# Shaping a nanobody against an I78 family peptidase inhibitor

The binder covers a largely polar surface of an I78 family peptidase inhibitor from Pseudomonas typographi: an exposed loop, an adjoining strand and the edge of a helix. No experiment stands behind what follows, as all structures and outcomes are computed.

Target sequence: MDNQHVVQALQHLLGTTYDKTTKSTVTELTGRTRVVGPNDITTREFDLQRVHVRVGAQGRIEAITFG

Starting nanobody: QVQLVESGGGSVQAGGSLRLSCAASGTTLSDYIFGWFRQAPGKEREGVAALVPRYGSTYYADSVKGRFTVSLDNAKNTVYLQMNSLKPEDTALYYCAAIKYSPDFILSVGSIDYWGQGTQVTVSA

Structure prediction before any mutation:
Amino acid sequence: MDNQHVVQALQHLLGTTYDKTTKSTVTELTGRTRVVGPNDITTREFDLQRVHVRVGAQGRIEAITFG
Amino acid sequence: QVQLVESGGGSVQAGGSLRLSCAASGTTLSDYIFGWFRQAPGKEREGVAALVPRYGSTYYADSVKGRFTVSLDNAKNTVYLQMNSLKPEDTALYYCAAIKYSPDFILSVGSIDYWGQGTQVTVSA
């Protein structure tokens, strides 16, 4: 599944609350195993397979990005 | 089996400094990536810093960059977290954590292979 299809598969998560199940949901929907959440520390390396779940101040998912 | 024991926690006034220690046993440091996490009451446990002993690389959460420094003493098999310019918001239970080395690591609560028991840091205004 390429990144355009990953965004499409995850569109319904935008605006919802990020919680402990969000990473597993992303993996189930996309097959991507490298998912970065708001409380994680990760390398600064560029990896297009790595899915970033961007979360706003109210805890809602605002964007899905890659890198 | 890897064991991690934290020490060095305590109470300080805002602007103060503390150094936390994480003594590792049962492994060679270069086989792992070490991290510090913290958990304030009512909040989720969050990553603070990471150190890759194999290369000496360090990584920090934005909230602590420039104030906290993670370092290593190979002779003592110990990882340190130097915390300077402490703020009341840094008050939390601090945990040492380890995962097996990977060049593309993601240090997250769900991926940790070994946890320490935690050491309390309290910063008063």

Numbering is sequential along each chain. The nanobody's CDR3 lies along the target's Asp40–Thr43 stretch and reaches Arg34, Val36 and Lys23, while CDR2 touches Thr43 and the framework meets Asn39. Every replacement is in the binder, and each variant is compared with its parent, the best design so far.

## Y59T, D104H, I106Q and L107V

What happens when Y59T, D104H, I106Q and L107V come together? Predicted affinity decreases, and no reliable pose emerges. In the parent, Tyr59 rests on the target's Thr43, Asp104 on Arg34, Ile106 on a patch including Val36, and Leu107 on Ile41. With all these altered, no single replacement can be blamed.

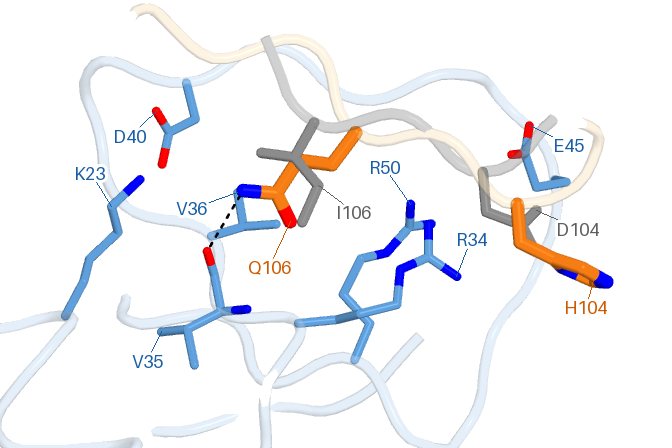
I106Q and D104H near Arg34, Val36, Asp40 and Glu45, with old side chains gray, new ones orange and target residues blue. Throughout, dashed lines are the polar contacts of just the one model drawn; a bond that most other predictions lack is treated as absent in the text.

## D104Q

What does D104Q do alone in CDR3? The modelled interface improves greatly. Asp104 holds the target's Arg34 but sits near the like-charged Glu45. Neutral Gln104 gives up Arg34 and packs against Glu45, suggesting relief from repulsion. Elsewhere, binder Thr58 and Phe105 gain backbone hydrogen bonds to Arg44 and Thr43, and binder Lys65 no longer lies near the positive Arg44. This variant becomes the parent.

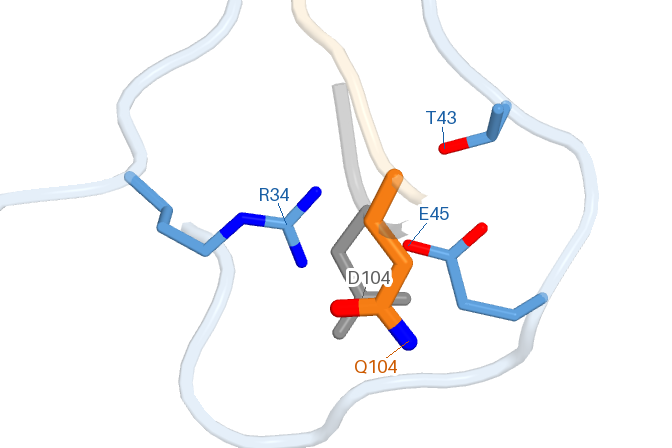
D104Q with the target's Arg34, Thr43 and Glu45.

## G110E

How does G110E, further along CDR3, fare? It is predicted to bind better. Gly110 has no lasting contact, whereas Glu110 forms a salt bridge with the target's Lys23. That attraction apparently outweighs the nearby negative charge of Asp40, and Glu110 is carried forward.

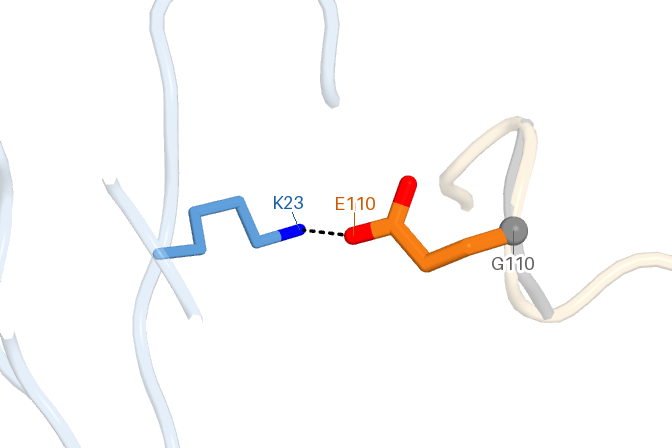
G110E beside the target's Lys23.

## A50V, Y59Q, L107M and E110D

What follows from combining A50V, Y59Q, L107M and E110D? Predicted affinity decreases sharply, with no dependable pose. The parent's Ala50 grazes the target's Ile41, Tyr59 and Leu107 pack against it, and Glu110 pairs with Lys23. Disturbed packing or aspartate's shorter reach could contribute, but their effects cannot be separated.

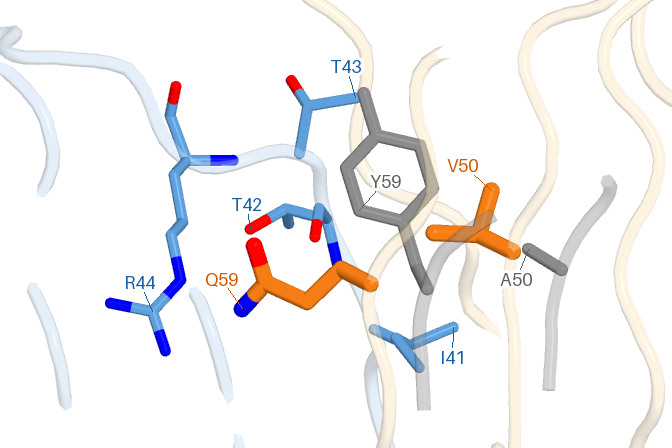
Y59Q and A50V beside the target's Ile41, Thr42, Thr43 and Arg44.

## I106T

How does the interface respond to I106T? The variant is expected to be a much weaker binder. Ile106 lies against the target's Arg34, Val36 and Asp40. The smaller, polar Thr106 keeps Asp40 and hydrogen-bonds to Thr42, but leaves Arg34 and Val36. In this parent, the new bond seems poor compensation for the lost packing, so Ile106 stays.

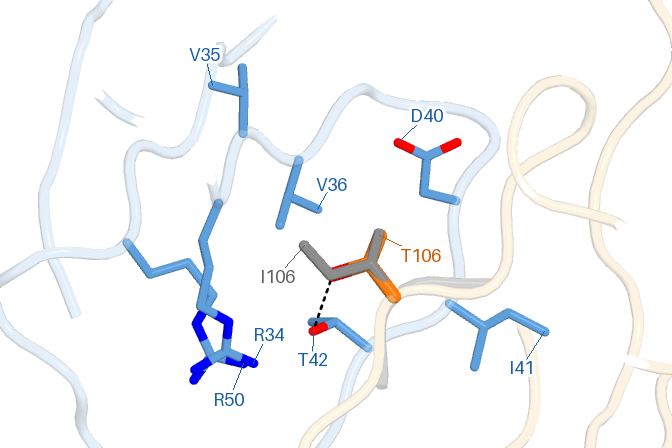
I106T among the target's Arg34, Val36, Asp40 and Thr42.

## P103I

What about P103I in CDR3? It is predicted to be harmful and is dropped. Both proline and isoleucine only brush the target's Thr43, so the contacts do not explain the decline.

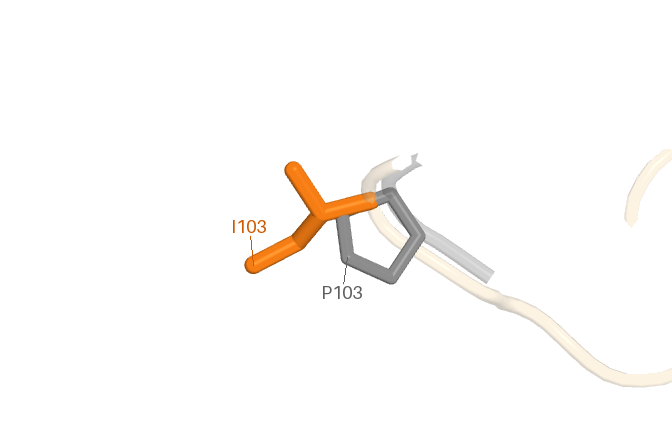
P103I, with no target residue near enough to draw.

## Y59T, F105V, I106T and L107I

What comes of Y59T, F105V, I106T and L107I together? The modelled interface deteriorates severely, leaving no trustworthy pose. The original residues line the target's Asp40–Arg44 stretch. All the newcomers branch close to the backbone, and the aromatic rings over Thr43 disappear. Either might spoil the fit, though this variant isolates neither.

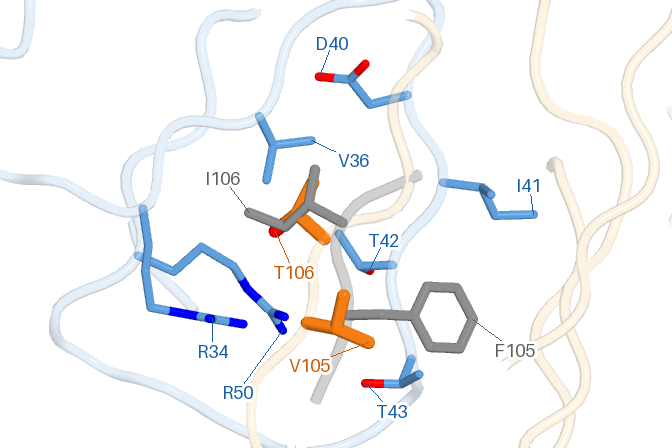
I106T and F105V near the target's Arg34, Val36 and Asp40–Thr43.

## I33V, S57T, I99L and I106T

And if I106T is accompanied by I33V, S57T and I99L? Predicted affinity increases. Thr106 again trades the target's Arg34 and Val36 for Thr42, while positions 33, 57 and 99, one in each CDR, make no persistent target contact before or after. Binder Gln104 moves from Glu45 to Arg34, and the Phe105–Thr43 and Ser108–Lys23 hydrogen bonds are lost.

Since I106T alone is predicted to hurt this same parent, its companions matter, perhaps by adjusting the loops, though none can be credited individually. All four replacements enter the new parent.

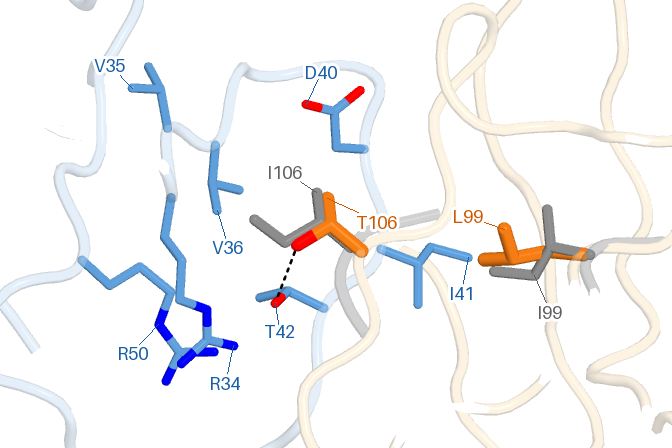
I106T and I99L, with the target's Arg34, Val36, Asp40 and Thr42.

## P103K

Does a positive charge from P103K make a difference? Predicted affinity is essentially unchanged. Lys103, like proline, merely grazes the target's Thr43, and it forms no salt bridge. Neighbouring Gln104 regains contact with Glu45 to no evident benefit, so the parent stands.

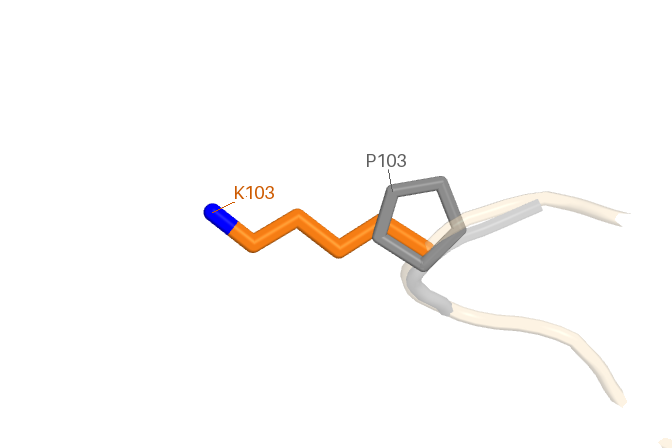
P103K, with no target residue close enough to show.

## F105Y

What does the added hydroxyl of F105Y do? The variant is predicted to bind far worse and has no convincing pose. In the parent, Phe105 packs on the target's Thr43 and makes a backbone hydrogen bond with Thr42. Tyrosine keeps the ring, so its extra length or polarity may be the difficulty.

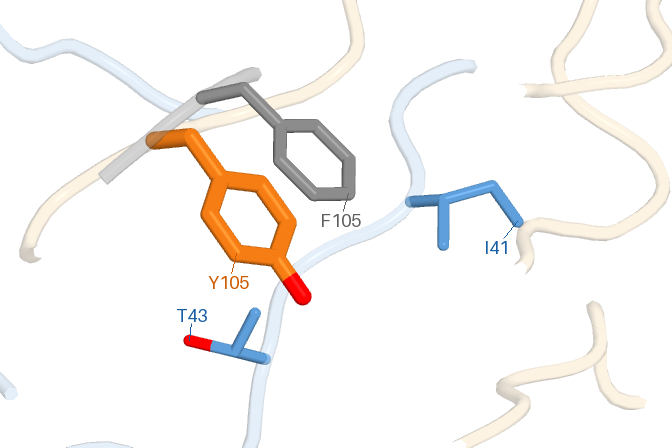
F105Y beside the target's Ile41 and Thr43.

## L107Q

What is the effect of making a hydrophobic CDR3 residue polar with L107Q? It is predicted to be harmless, though it offers no gain and is not kept. Gln107 preserves leucine's packing on the target's Ile41 and the hydrogen bond between their backbones. Such a bond needs no particular side chain, which may explain the tolerance.

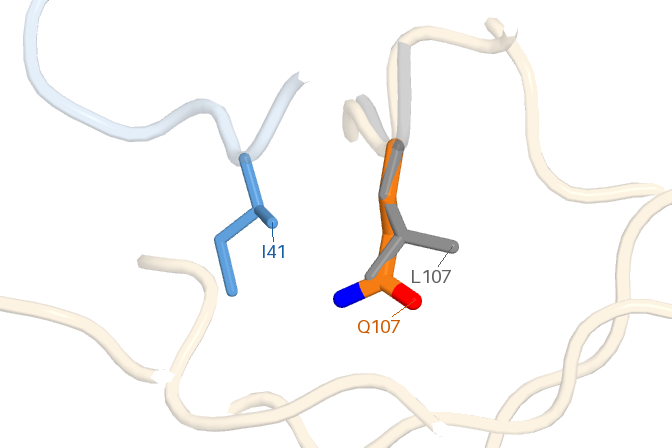
L107Q against the target's Ile41.

## F105T

How does a small polar residue, F105T, compare with the ring? Predicted affinity decreases steeply, and no pose can be assigned with confidence. Threonine probably cannot reproduce Phe105's broad, nonpolar contact with the target's Thr43.

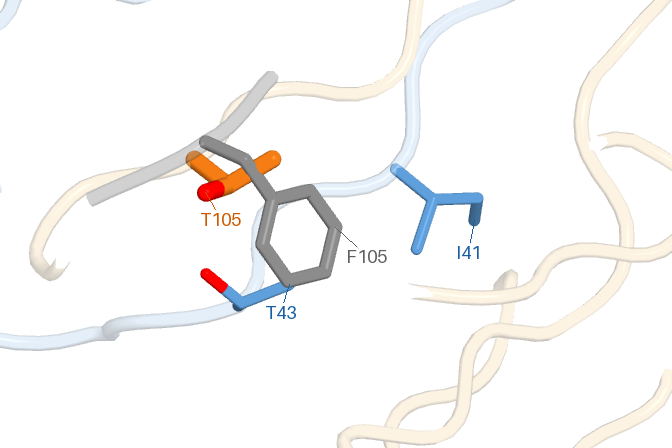
F105T near the target's Ile41 and Thr43.

## E110F

What happens when E110F exchanges a charge for a ring? The variant is expected to be a weaker binder. Phe110 packs on the target's Tyr18 and Lys20, and binder Ser108 gains hydrogen bonds to Lys23 and Asp40, but the salt bridge to Lys23 is gone. The charge pair appears to be worth more, and Glu110 stays.

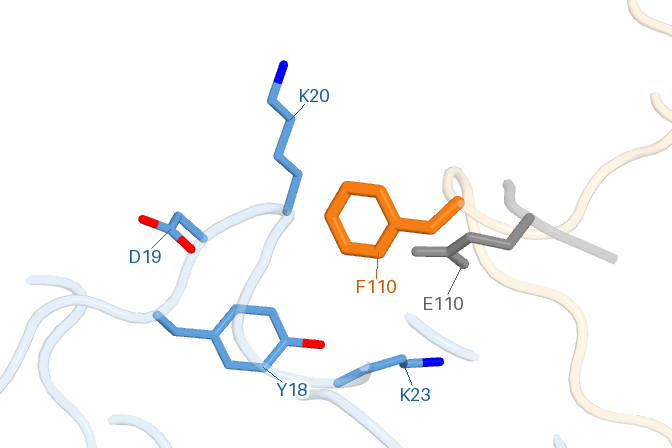
E110F with the target's Tyr18, Asp19, Lys20 and Lys23.

## P103A

Does trimming proline with P103A matter? The modelled interface is about as good as before, and the parent is retained. Alanine makes the same glancing contact with the target's Thr43. With lysine also tolerated, the proline ring seems dispensable in this parent.

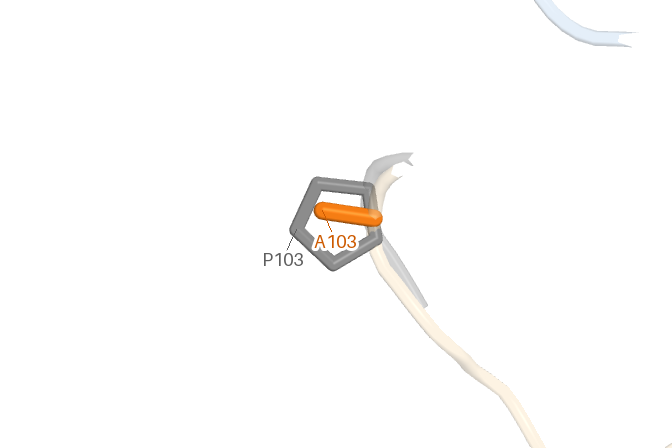
P103A, with no target residue within drawing distance.

## Y59G

What does removing a CDR2 side chain with Y59G do? It is predicted to be very harmful. Tyr59 spans the target's Ile41, Thr43 and Arg44, which glycine hardly reaches. Binder Ala50 gains packing on Ile41, among other new contacts, but Gln104 and Phe105 lose their backbone hydrogen bonds to Arg34 and Thr42. The tyrosine plausibly both covers the target loop and helps seat CDR3.

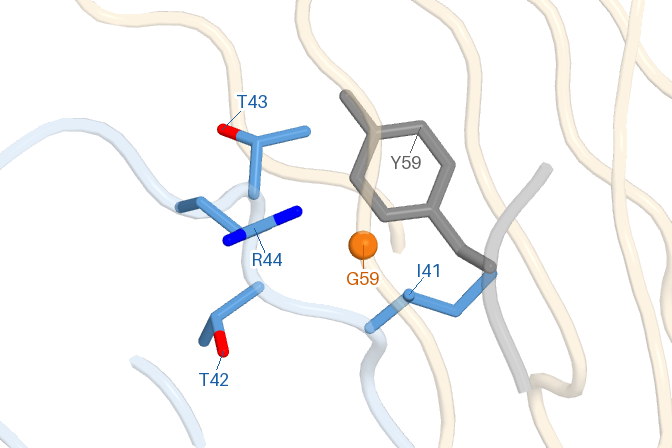
Y59G opposite the target's Ile41, Thr42, Thr43 and Arg44.

## F105D

How does an acidic residue fare with F105D? The variant is expected to be a far weaker binder, without a credible pose. Aspartate puts a short, charged group where Phe105 meets the target's Thr43. Together with tyrosine and threonine, this suggests a site that prefers a large, wholly nonpolar side chain.

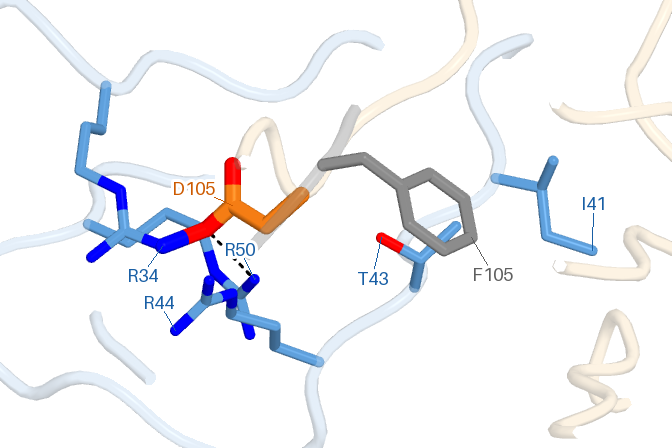
F105D with the target's Arg34, Ile41, Thr43, Arg44 and Arg50.

## What the predictions favor

The best design carries I33V, S57T, I99L, D104Q, I106T and G110E, and is predicted to bind far better than the start, with a confidently modelled interface.

Final nanobody: QVQLVESGGGSVQAGGSLRLSCAASGTTLSDYVFGWFRQAPGKEREGVAALVPRYGTTYYADSVKGRFTVSLDNAKNTVYLQMNSLKPEDTALYYCAALKYSPQFTLSVESIDYWGQGTQVTVSA

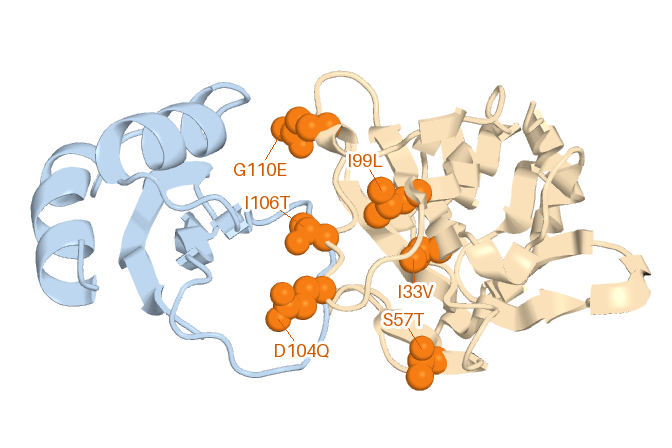
The final complex, with the target pale blue, the binder pale orange and side chains that differ from the start as orange spheres.

The predictions favor a binder that follows the target's Asn39–Arg44 loop with backbone hydrogen bonds, made here by Gly47, Thr58, Phe105 and Leu107, and covers it with the rings of Tyr59 and Phe105. They favor neutral glutamine at binder position 104, near the target's Arg34 and Glu45, and glutamate at 110 to pair with Lys23. Threonine at 106 is favored only in company with the replacements at 33, 57 and 99. Position 107 accepts leucine or glutamine against Ile41, and 103 accepts proline, alanine or lysine.

The changes to avoid, by these predictions, are stripping the side chain from 59, putting a polar group at 105, leaving aspartate at 104, placing isoleucine at 103, and trading the Lys23 salt bridge for aromatic packing.